# Antibody variants against the carbohydrate-binding protein AQN-3

A lysine on the C-terminal tail of pig carbohydrate-binding protein AQN-3 stood out at this site, placing a flexible positive charge beside a surface made largely of strands. This review follows variants of an antibody Fv modelled against that surface. All structures and effects on binding described here were predicted by computation, and none was measured at the bench.

Target sequence: AQNKGSDDCGGFLKNYSGWISYYKALTTNCVWTIEMKPGHKIILQILPLNLTCGKEYLEVRDQRAGPDNFLKVCGGTGFVYQSSHNVATVKYSRDSHHPASSFNVYFYGIPQGAKA

Starting Fv: VH: EVQLVQSGAEVKKPGASVKVSCKASGYSFTDSAFHWVRQAPGQGLEWIGYINLLIGYTTYRRKFQGRVTMTADTSTSTVYMELSSLRSEDTAVYYCARSDLLWDSPSLMDYWGQGTLVTVSS VL: DVQVTQSPSSLSASVGDRVTITCRSSQSLLSSDATNVLSWYLHKPGKAPQLLIYEVSNRASGVPDRFSGSGSGTDFTLTISSLQPEDFATYYCQQGFSFSRTFGQGTKVEIK

In silico complex, binder last:
Amino acid sequence: AQNKGSDDCGGFLKNYSGWISYYKALTTNCVWTIEMKPGHKIILQILPLNLTCGKEYLEVRDQRAGPDNFLKVCGGTGFVYQSSHNVATVKYSRDSHHPASSFNVYFYGIPQGAKA
Amino acid sequence: EVQLVQSGAEVKKPGASVKVSCKASGYSFTDSAFHWVRQAPGQGLEWIGYINLLIGYTTYRRKFQGRVTMTADTSTSTVYMELSSLRSEDTAVYYCARSDLLWDSPSLMDYWGQGTLVTVSS
Amino acid sequence: DVQVTQSPSSLSASVGDRVTITCRSSQSLLSSDATNVLSWYLHKPGKAPQLLIYEVSNRASGVPDRFSGSGSGTDFTLTISSLQPEDFATYYCQQGFSFSRTFGQGTKVEIK
Repeated sequence: AQNKGSDDCGGFLKNYSGWISYYKALTTNCVWTIEMKPGHKIILQILPLNLTCGKEYLEVRDQRAGPDNFLKVCGGTGFVYQSSHNVATVKYSRDSHHPASSFNVYFYGIPQGAKA
Repeated sequence: EVQLVQSGAEVKKPGASVKVSCKASGYSFTDSAFHWVRQAPGQGLEWIGYINLLIGYTTYRRKFQGRVTMTADTSTSTVYMELSSLRSEDTAVYYCARSDLLWDSPSLMDYWGQGTLVTVSS
Repeated sequence: DVQVTQSPSSLSASVGDRVTITCRSSQSLLSSDATNVLSWYLHKPGKAPQLLIYEVSNRASGVPDRFSGSGSGTDFTLTISSLQPEDFATYYCQQGFSFSRTFGQGTKVEIK
């Protein structure tokens, strides 16, 4: 049986850390917008992916970076993404008749600036 | 002050196992990821894997899958790496290294242990 | 997996020389300074590795300003602007984009 994922396809995730996991199969595009406090950046830990390449993908964008500063993936052994500023988006997309796959992304904020 | 203190040198025979410890002090243990990296004689640094305590996830480089196990004991702030079915090419200095996930990504190894020499000889 | 290769494998230089070490990844590491997770480490025999540069160009605490990092996409450099006797070491780049981290093969810097 599929993870029921709930009705949390997308949303606005402000000032906390947590998981973006499983979403309902009926929705083909979901966008989560993550916002941390000013002066912070966002770390995404994308666990191993088994999406169907060409049919599904995850996309991460840094809202304040240029149009070429994004990650788009369908498979792999896991990835780390860092935003340039305090806002980033995670998008899940699939073809309209393709069944959804599971994925897990952990997000959290860290202060910007040089490590002491 | 952050410190990582590793267990002492080991001499092992082929086919045996070794378990190296890495005791952490001076910070929040569970907001950390710990990496293991080795250097065989005349070779470069080789990443073995990590245990990420923040998210409860452990992964290993493919060539070590099935021979390595990484564990942690929060009551003693200690991480362990066990490598089984040892061969002579496993002779190396083994390092633990830490990522501070309150301040950095899990990709950064900013604190390192002193290293543990494991010698595998017949 | 993302692989990184360094050039050169070794070099000899005099005190005061400018030294450049290059690191090339098999895949783009997302060329923005916000998304690059490339680091440089220094390793001397008998010592633990030491973080020098993180996120392409940021010096770690206590690292002299003669060390600098730059690069984007697949090509990255570590520069030592004026080599000192204590800079004899092997230098490694390390990509942190994939969970399966990889180090370059290392560059041994020898002082003439």

Numbering is sequential along each chain and follows no antibody scheme. In the starting model, heavy-chain CDR-H2 lay against target Trp19, Leu47, Pro48 and Tyr106, while CDR-H3 reached Tyr108, Pro111 and the tail lysine, Lys115. Light-chain CDR-L3 formed backbone hydrogen bonds with target Gly78 and Val80, and CDR-L2 met Lys41 and Gln82. Each variant was built on and compared with the best design so far, called the template.

## 1. Heavy-chain Asp104 to Leu

Changing heavy-chain Asp104 to Leu was expected to give a weaker binder. In CDR-H3, the aspartate had formed a salt bridge with target Lys115. Leucine still lay against that lysine and kept the backbone hydrogen bond to target Tyr108, but could not pair with the charge. An aliphatic side chain probably offered too little in exchange, and the edit was dropped.

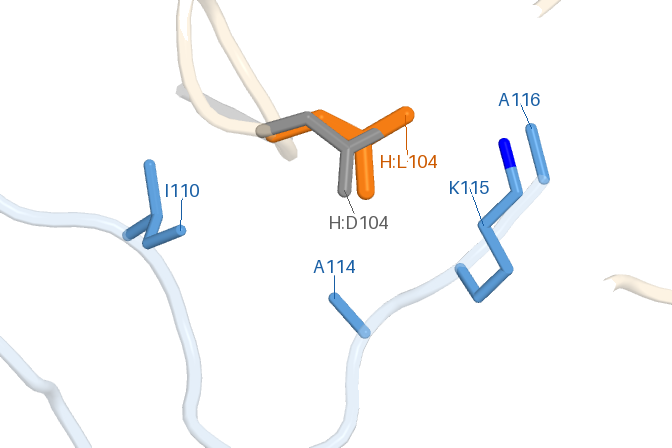
Heavy-chain Asp104 to Leu, with the old side chain in gray, the new one in orange and target Ile110, Ala114, Lys115 and Ala116 in blue. Only one of the repeated predictions is pictured each time, with dashes for its possible hydrogen bonds; the description keeps to bonds found in a majority of the models.

## 2. Light-chain Glu55 to Ala

With light-chain Glu55 changed to Ala, the Fv was expected to be a far weaker binder. This CDR-L2 glutamate had made a salt bridge with target Lys41 and a hydrogen bond to Gln82. A methyl group can do neither, and the variant could not be placed reliably on the target. This suggested that the carboxylate helped anchor the complex, and Glu55 stayed.

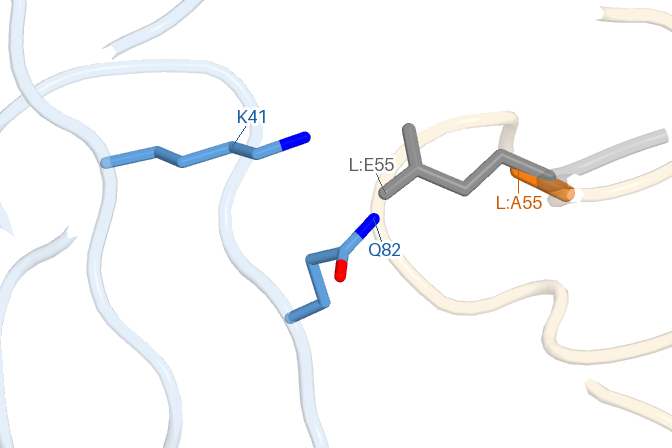
Light-chain Glu55 to Ala, beside target Lys41 and Gln82.

## 3. Heavy-chain Ile55 to Thr and light-chain Leu30 to Phe

The variant combining heavy-chain Ile55 to Thr with light-chain Leu30 to Phe was expected to be a weaker binder. Threonine in CDR-H2 still touched target Trp19 and Tyr106, though it offered their rings less nonpolar surface. Phenylalanine in CDR-L1 reached target Leu71 and Tyr81, whereas leucine had made no lasting contact. Neither edit was tested alone, so the loss could not be assigned, and both were discarded.

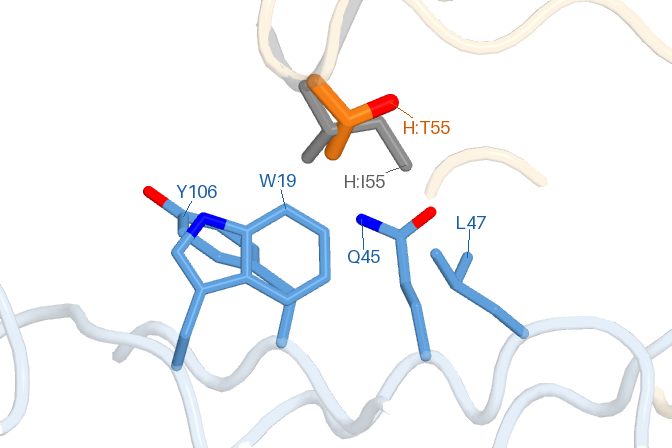
Heavy-chain Ile55 to Thr, with target Trp19, Gln45, Leu47 and Tyr106.

## 4. Light-chain Ser32 to Thr

Light-chain Ser32 to Thr left predicted binding about the same. The CDR-L1 serine had only grazed target Asn69, while threonine hydrogen-bonded to the backbone of Phe70 and Leu71 and rested against Leu71. Heavy-chain contacts with target Pro48, Tyr106 and Lys115 fell away, perhaps cancelling the gain. The template was retained.

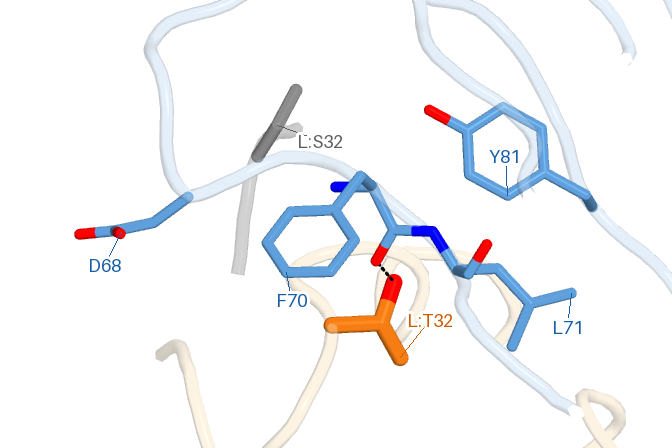
Light-chain Ser32 to Thr near target Asp68, Phe70, Leu71 and Tyr81, with the old binder overlaid on the new pose.

## 5. Heavy-chain Trp103 to Glu

A weaker binder was expected from heavy-chain Trp103 to Glu. The CDR-H3 indole had rested on target Pro111, a favorable pairing of rings, whereas glutamate only brushed Ile110, Ala114 and Lys115. The Fv shifted, and heavy-chain Asp104 lost its salt bridge and backbone hydrogen bond. A broad ring seemed more useful here than another acid near the lysine, and Trp103 was kept.

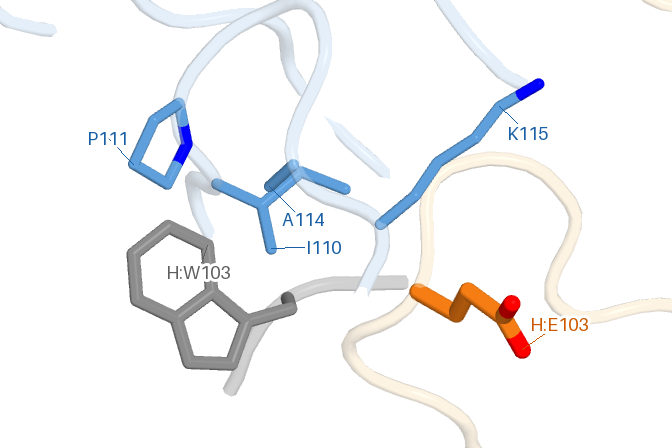
Heavy-chain Trp103 to Glu, with target Ile110, Pro111, Ala114 and Lys115.

## 6. Light-chain Thr35 to Ala

Light-chain Thr35 to Ala was expected, with some doubt, to make a weaker binder. The CDR-L1 threonine had made only glancing contact with target Gln82, and alanine held no consistent contact. So small a change did not clearly explain the result. The edit was not carried forward.

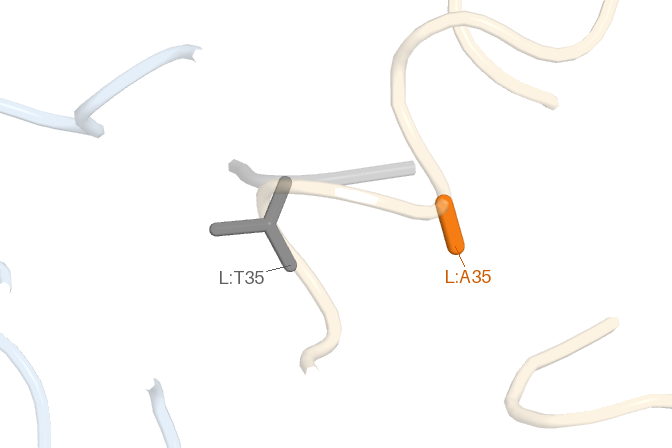
Light-chain Thr35 to Ala, with the old binder overlaid on the new pose and no target residue near enough to draw.

## 7. Light-chain Phe97 to Val

The light-chain Phe97 to Val variant was expected to bind about as well as the template. Valine gave up the ring's contacts with target Leu71 and Phe79 but preserved the CDR-L3 backbone hydrogen bond with Val80. A new hydrogen bond from heavy-chain Tyr50 to target Gln45 may have offset the lost packing. Phe97 remained in the template.

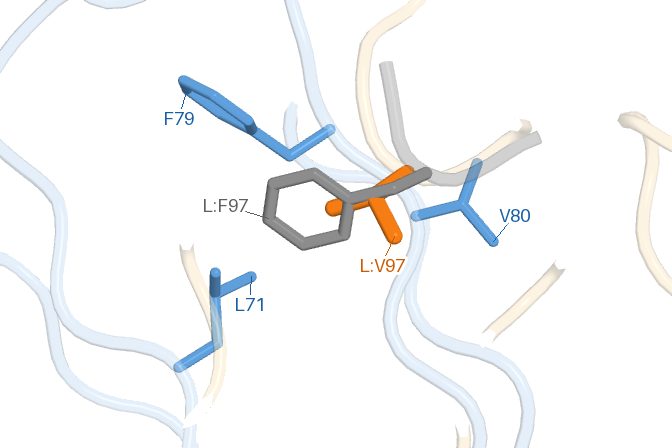
Light-chain Phe97 to Val, beside target Leu71, Phe79 and Val80.

## 8. Light-chain Tyr54 to Trp and Phe97 to Tyr

Together, light-chain Tyr54 to Trp and Phe97 to Tyr were expected to yield a much weaker binder. At framework position 54, tryptophan spread across target Gly113, Ala114 and Lys115 but lost tyrosine's hydrogen bond to the Lys115 backbone. Light-chain Tyr97 kept the backbone bond with target Val80 but left Leu71 and Phe79. Valine had shed that same packing without penalty, so the added bulk or hydroxyl may have mattered, though neither edit could be singled out. Both were dropped.

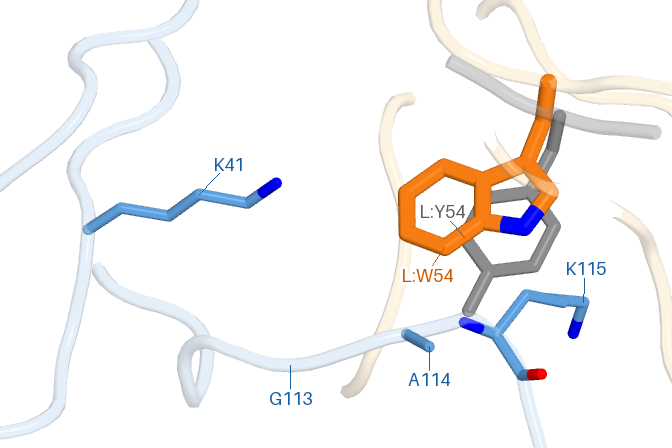
Light-chain Tyr54 to Trp, with target Lys41, Gly113, Ala114 and Lys115.

## 9. Light-chain Phe99 to Tyr

Light-chain Phe99 to Tyr was expected to produce a far weaker binder. This CDR-L3 phenylalanine had nestled among target Gln45, Leu47, Gly78, Phe79 and Val80, with its backbone bonded to that of Gly78. With tyrosine, no dependable binding arrangement emerged. The largely nonpolar niche may have lacked room or a partner for the hydroxyl, and Phe99 stayed.

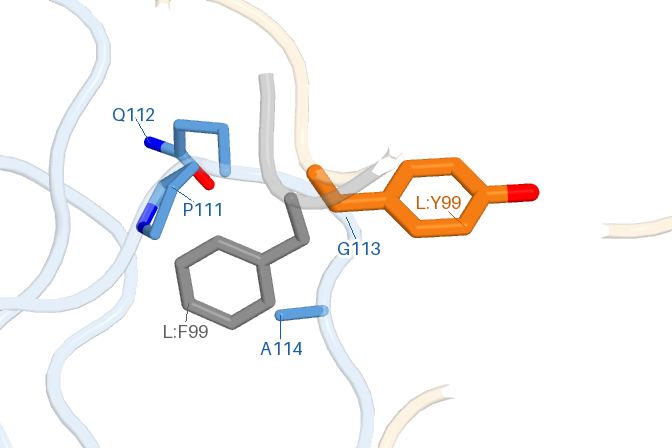
Light-chain Phe99 to Tyr, with the old binder overlaid on the new pose and target Pro111, Gln112, Gly113 and Ala114 drawn.

## 10. Heavy-chain Asp104 to Tyr

Changing heavy-chain Asp104 to Tyr was expected to give a slightly stronger binder. Tyrosine lay against target Lys115, without the former salt bridge or the backbone hydrogen bond to Tyr108. Leucine had also removed the charge and fared worse, so the ring plausibly made the difference, as aromatic faces can interact favorably with lysine. This variant became the template.

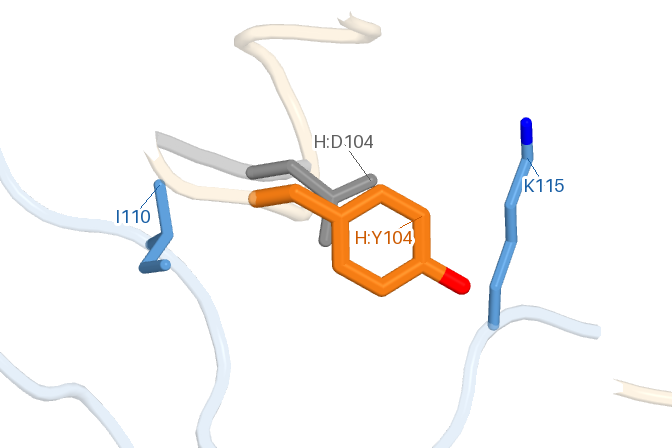
Heavy-chain Asp104 to Tyr, beside target Ile110 and Lys115.

## 11. Light-chain Phe97 to Leu

On the new template, light-chain Phe97 to Leu was expected to make a weaker binder. Leucine retained contact with target Leu71 and the backbone bond with Val80, but lost Phe79. The contacts did not explain the outcome, since valine had lost more packing at no apparent cost. Side-chain shape or the changed template might have been responsible. Phe97 was kept.

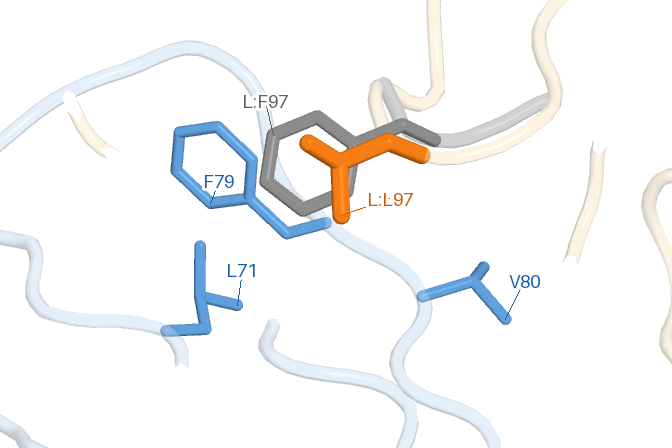
Light-chain Phe97 to Leu, with target Leu71, Phe79 and Val80.

## 12. Light-chain Ser31 to Asn

The light-chain Ser31 to Asn variant was expected to be a weaker binder. In CDR-L1, serine had bonded to the backbone of target Phe70 through both its hydroxyl and its own backbone. Asparagine kept a side-chain bond and leaned on target Asn69 and Phe70, but the backbone pairing disappeared, as did the bond from light-chain Glu55 to target Gln82. The larger residue may have displaced the loop, and it was not adopted.

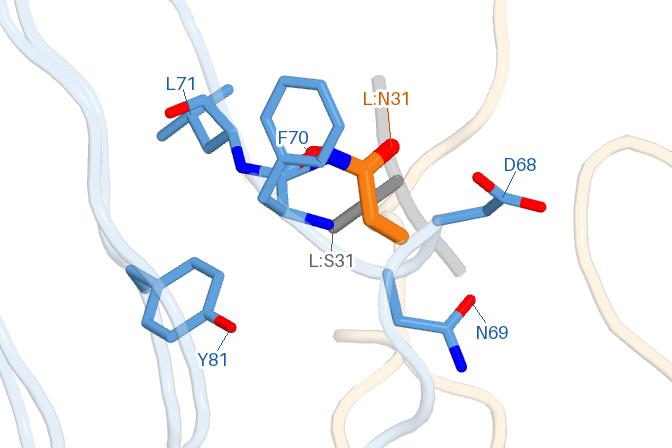
Light-chain Ser31 to Asn, among target Asp68, Asn69, Phe70, Leu71 and Tyr81.

## 13. Light-chain Asp33 to Gly and Arg101 to Phe

Pairing light-chain Asp33 to Gly with Arg101 to Phe was expected to give a stronger binder. In CDR-L1, glycine traded aspartate's contact with target Tyr81 for a backbone hydrogen bond to Ser84. In CDR-L3, phenylalanine settled on target Val80, which arginine had scarcely reached. A more pliable loop, a better nonpolar match to valine, or both could have helped, but the edits were not tested separately. Both entered the template.

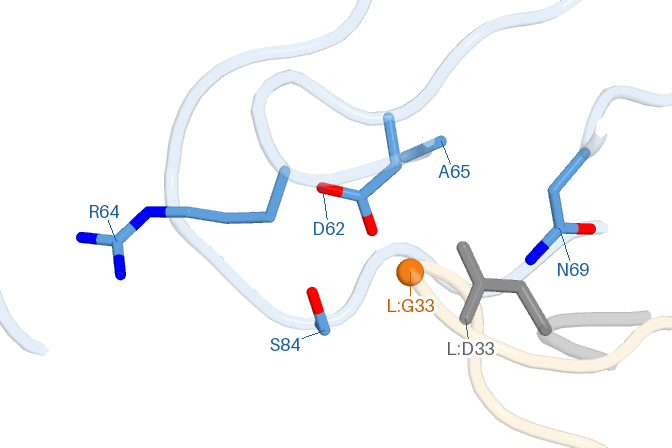
Light-chain Asp33 to Gly near target Asp62, Arg64, Ala65, Asn69 and Ser84, with the old binder overlaid on the new pose.

## 14. Heavy-chain Asn52 to Gln

With heavy-chain Asn52 changed to Gln, a slightly stronger binder was expected. The CDR-H2 asparagine had hydrogen-bonded to target Gln45 in the starting design but hardly touched it in the current template. Glutamine made that bond, probably because its extra methylene carried the amide within reach. Heavy-chain Tyr104 also gained a backbone bond to target Tyr108, while light-chain Thr35 lost bonds to target Gln82 and Ser83. The edit was carried forward.

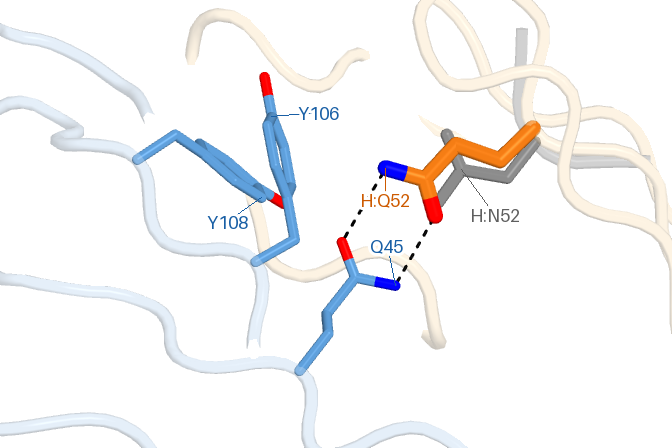
Heavy-chain Asn52 to Gln, with target Gln45, Tyr106 and Tyr108.

## 15. Heavy-chain Ser105 to Asp

Heavy-chain Ser105 to Asp was expected to leave binding essentially unchanged. The CDR-H3 serine had skimmed target Ile43, Val80, Gln82 and Tyr108. Aspartate pressed more closely on Ile43 but found no charged partner, and light-chain Glu55 lost its bond to target Gln82. These changes may have balanced out, and the template kept serine.

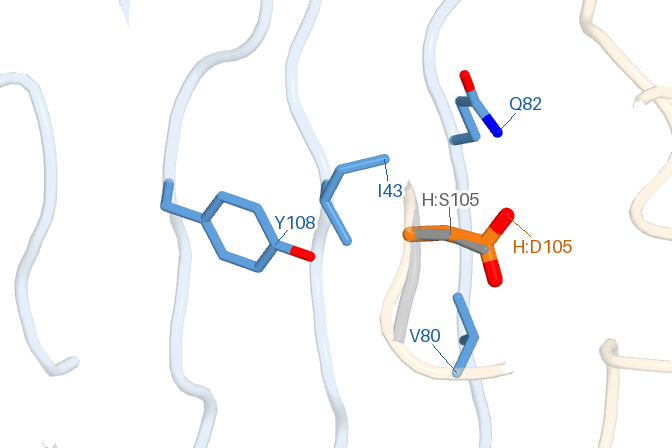
Heavy-chain Ser105 to Asp, among target Ile43, Val80, Gln82 and Tyr108.

## The best design and what AQN-3 wants from a binder

Variant 14 ranked best, carrying heavy-chain Asn52 to Gln and Asp104 to Tyr along with light-chain Asp33 to Gly and Arg101 to Phe. It was expected to be a far stronger binder than the starting Fv, and its interface was modelled with confidence.

Final Fv: VH: EVQLVQSGAEVKKPGASVKVSCKASGYSFTDSAFHWVRQAPGQGLEWIGYIQLLIGYTTYRRKFQGRVTMTADTSTSTVYMELSSLRSEDTAVYYCARSDLLWYSPSLMDYWGQGTLVTVSS VL: DVQVTQSPSSLSASVGDRVTITCRSSQSLLSSGATNVLSWYLHKPGKAPQLLIYEVSNRASGVPDRFSGSGSGTDFTLTISSLQPEDFATYYCQQGFSFSFTFGQGTKVEIK

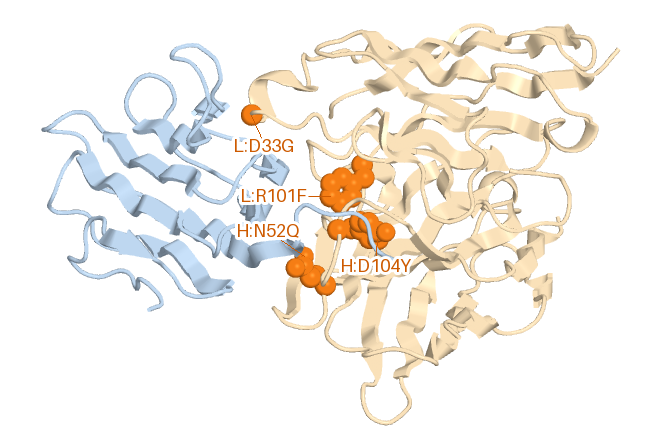
The final complex, with the target in pale blue, the binder in pale orange and side chains that differ from the start as orange spheres.

The predictions most clearly favored keeping the light-chain anchors: an acid at position 55 for target Lys41 and Gln82, and phenylalanine at 99 beside target Gly78 and Val80. Alanine at the former and tyrosine at the latter were each very costly. Light-chain position 97 kept its backbone bond to target Val80 with every residue tried, and accepted phenylalanine or valine, while leucine was disfavored. Light-chain Gly33 and Phe101 were favored as a pair, serine was preferred to asparagine at 31, and threonine probably to alanine at 35.

On the heavy chain, the predictions favored aromatic rings against the target's tail, with Trp103 on target Pro111 and Tyr104 on target Lys115. In the final model, heavy-chain Asp100 supplied that lysine's salt bridge. Glutamate at heavy-chain 103 and leucine at 104 lowered predicted binding, while an amide at 52 long enough to reach target Gln45 raised it slightly. The predictions also argued against combining heavy-chain Thr55 with light-chain Phe30, and strongly against light-chain Trp54 with Tyr97.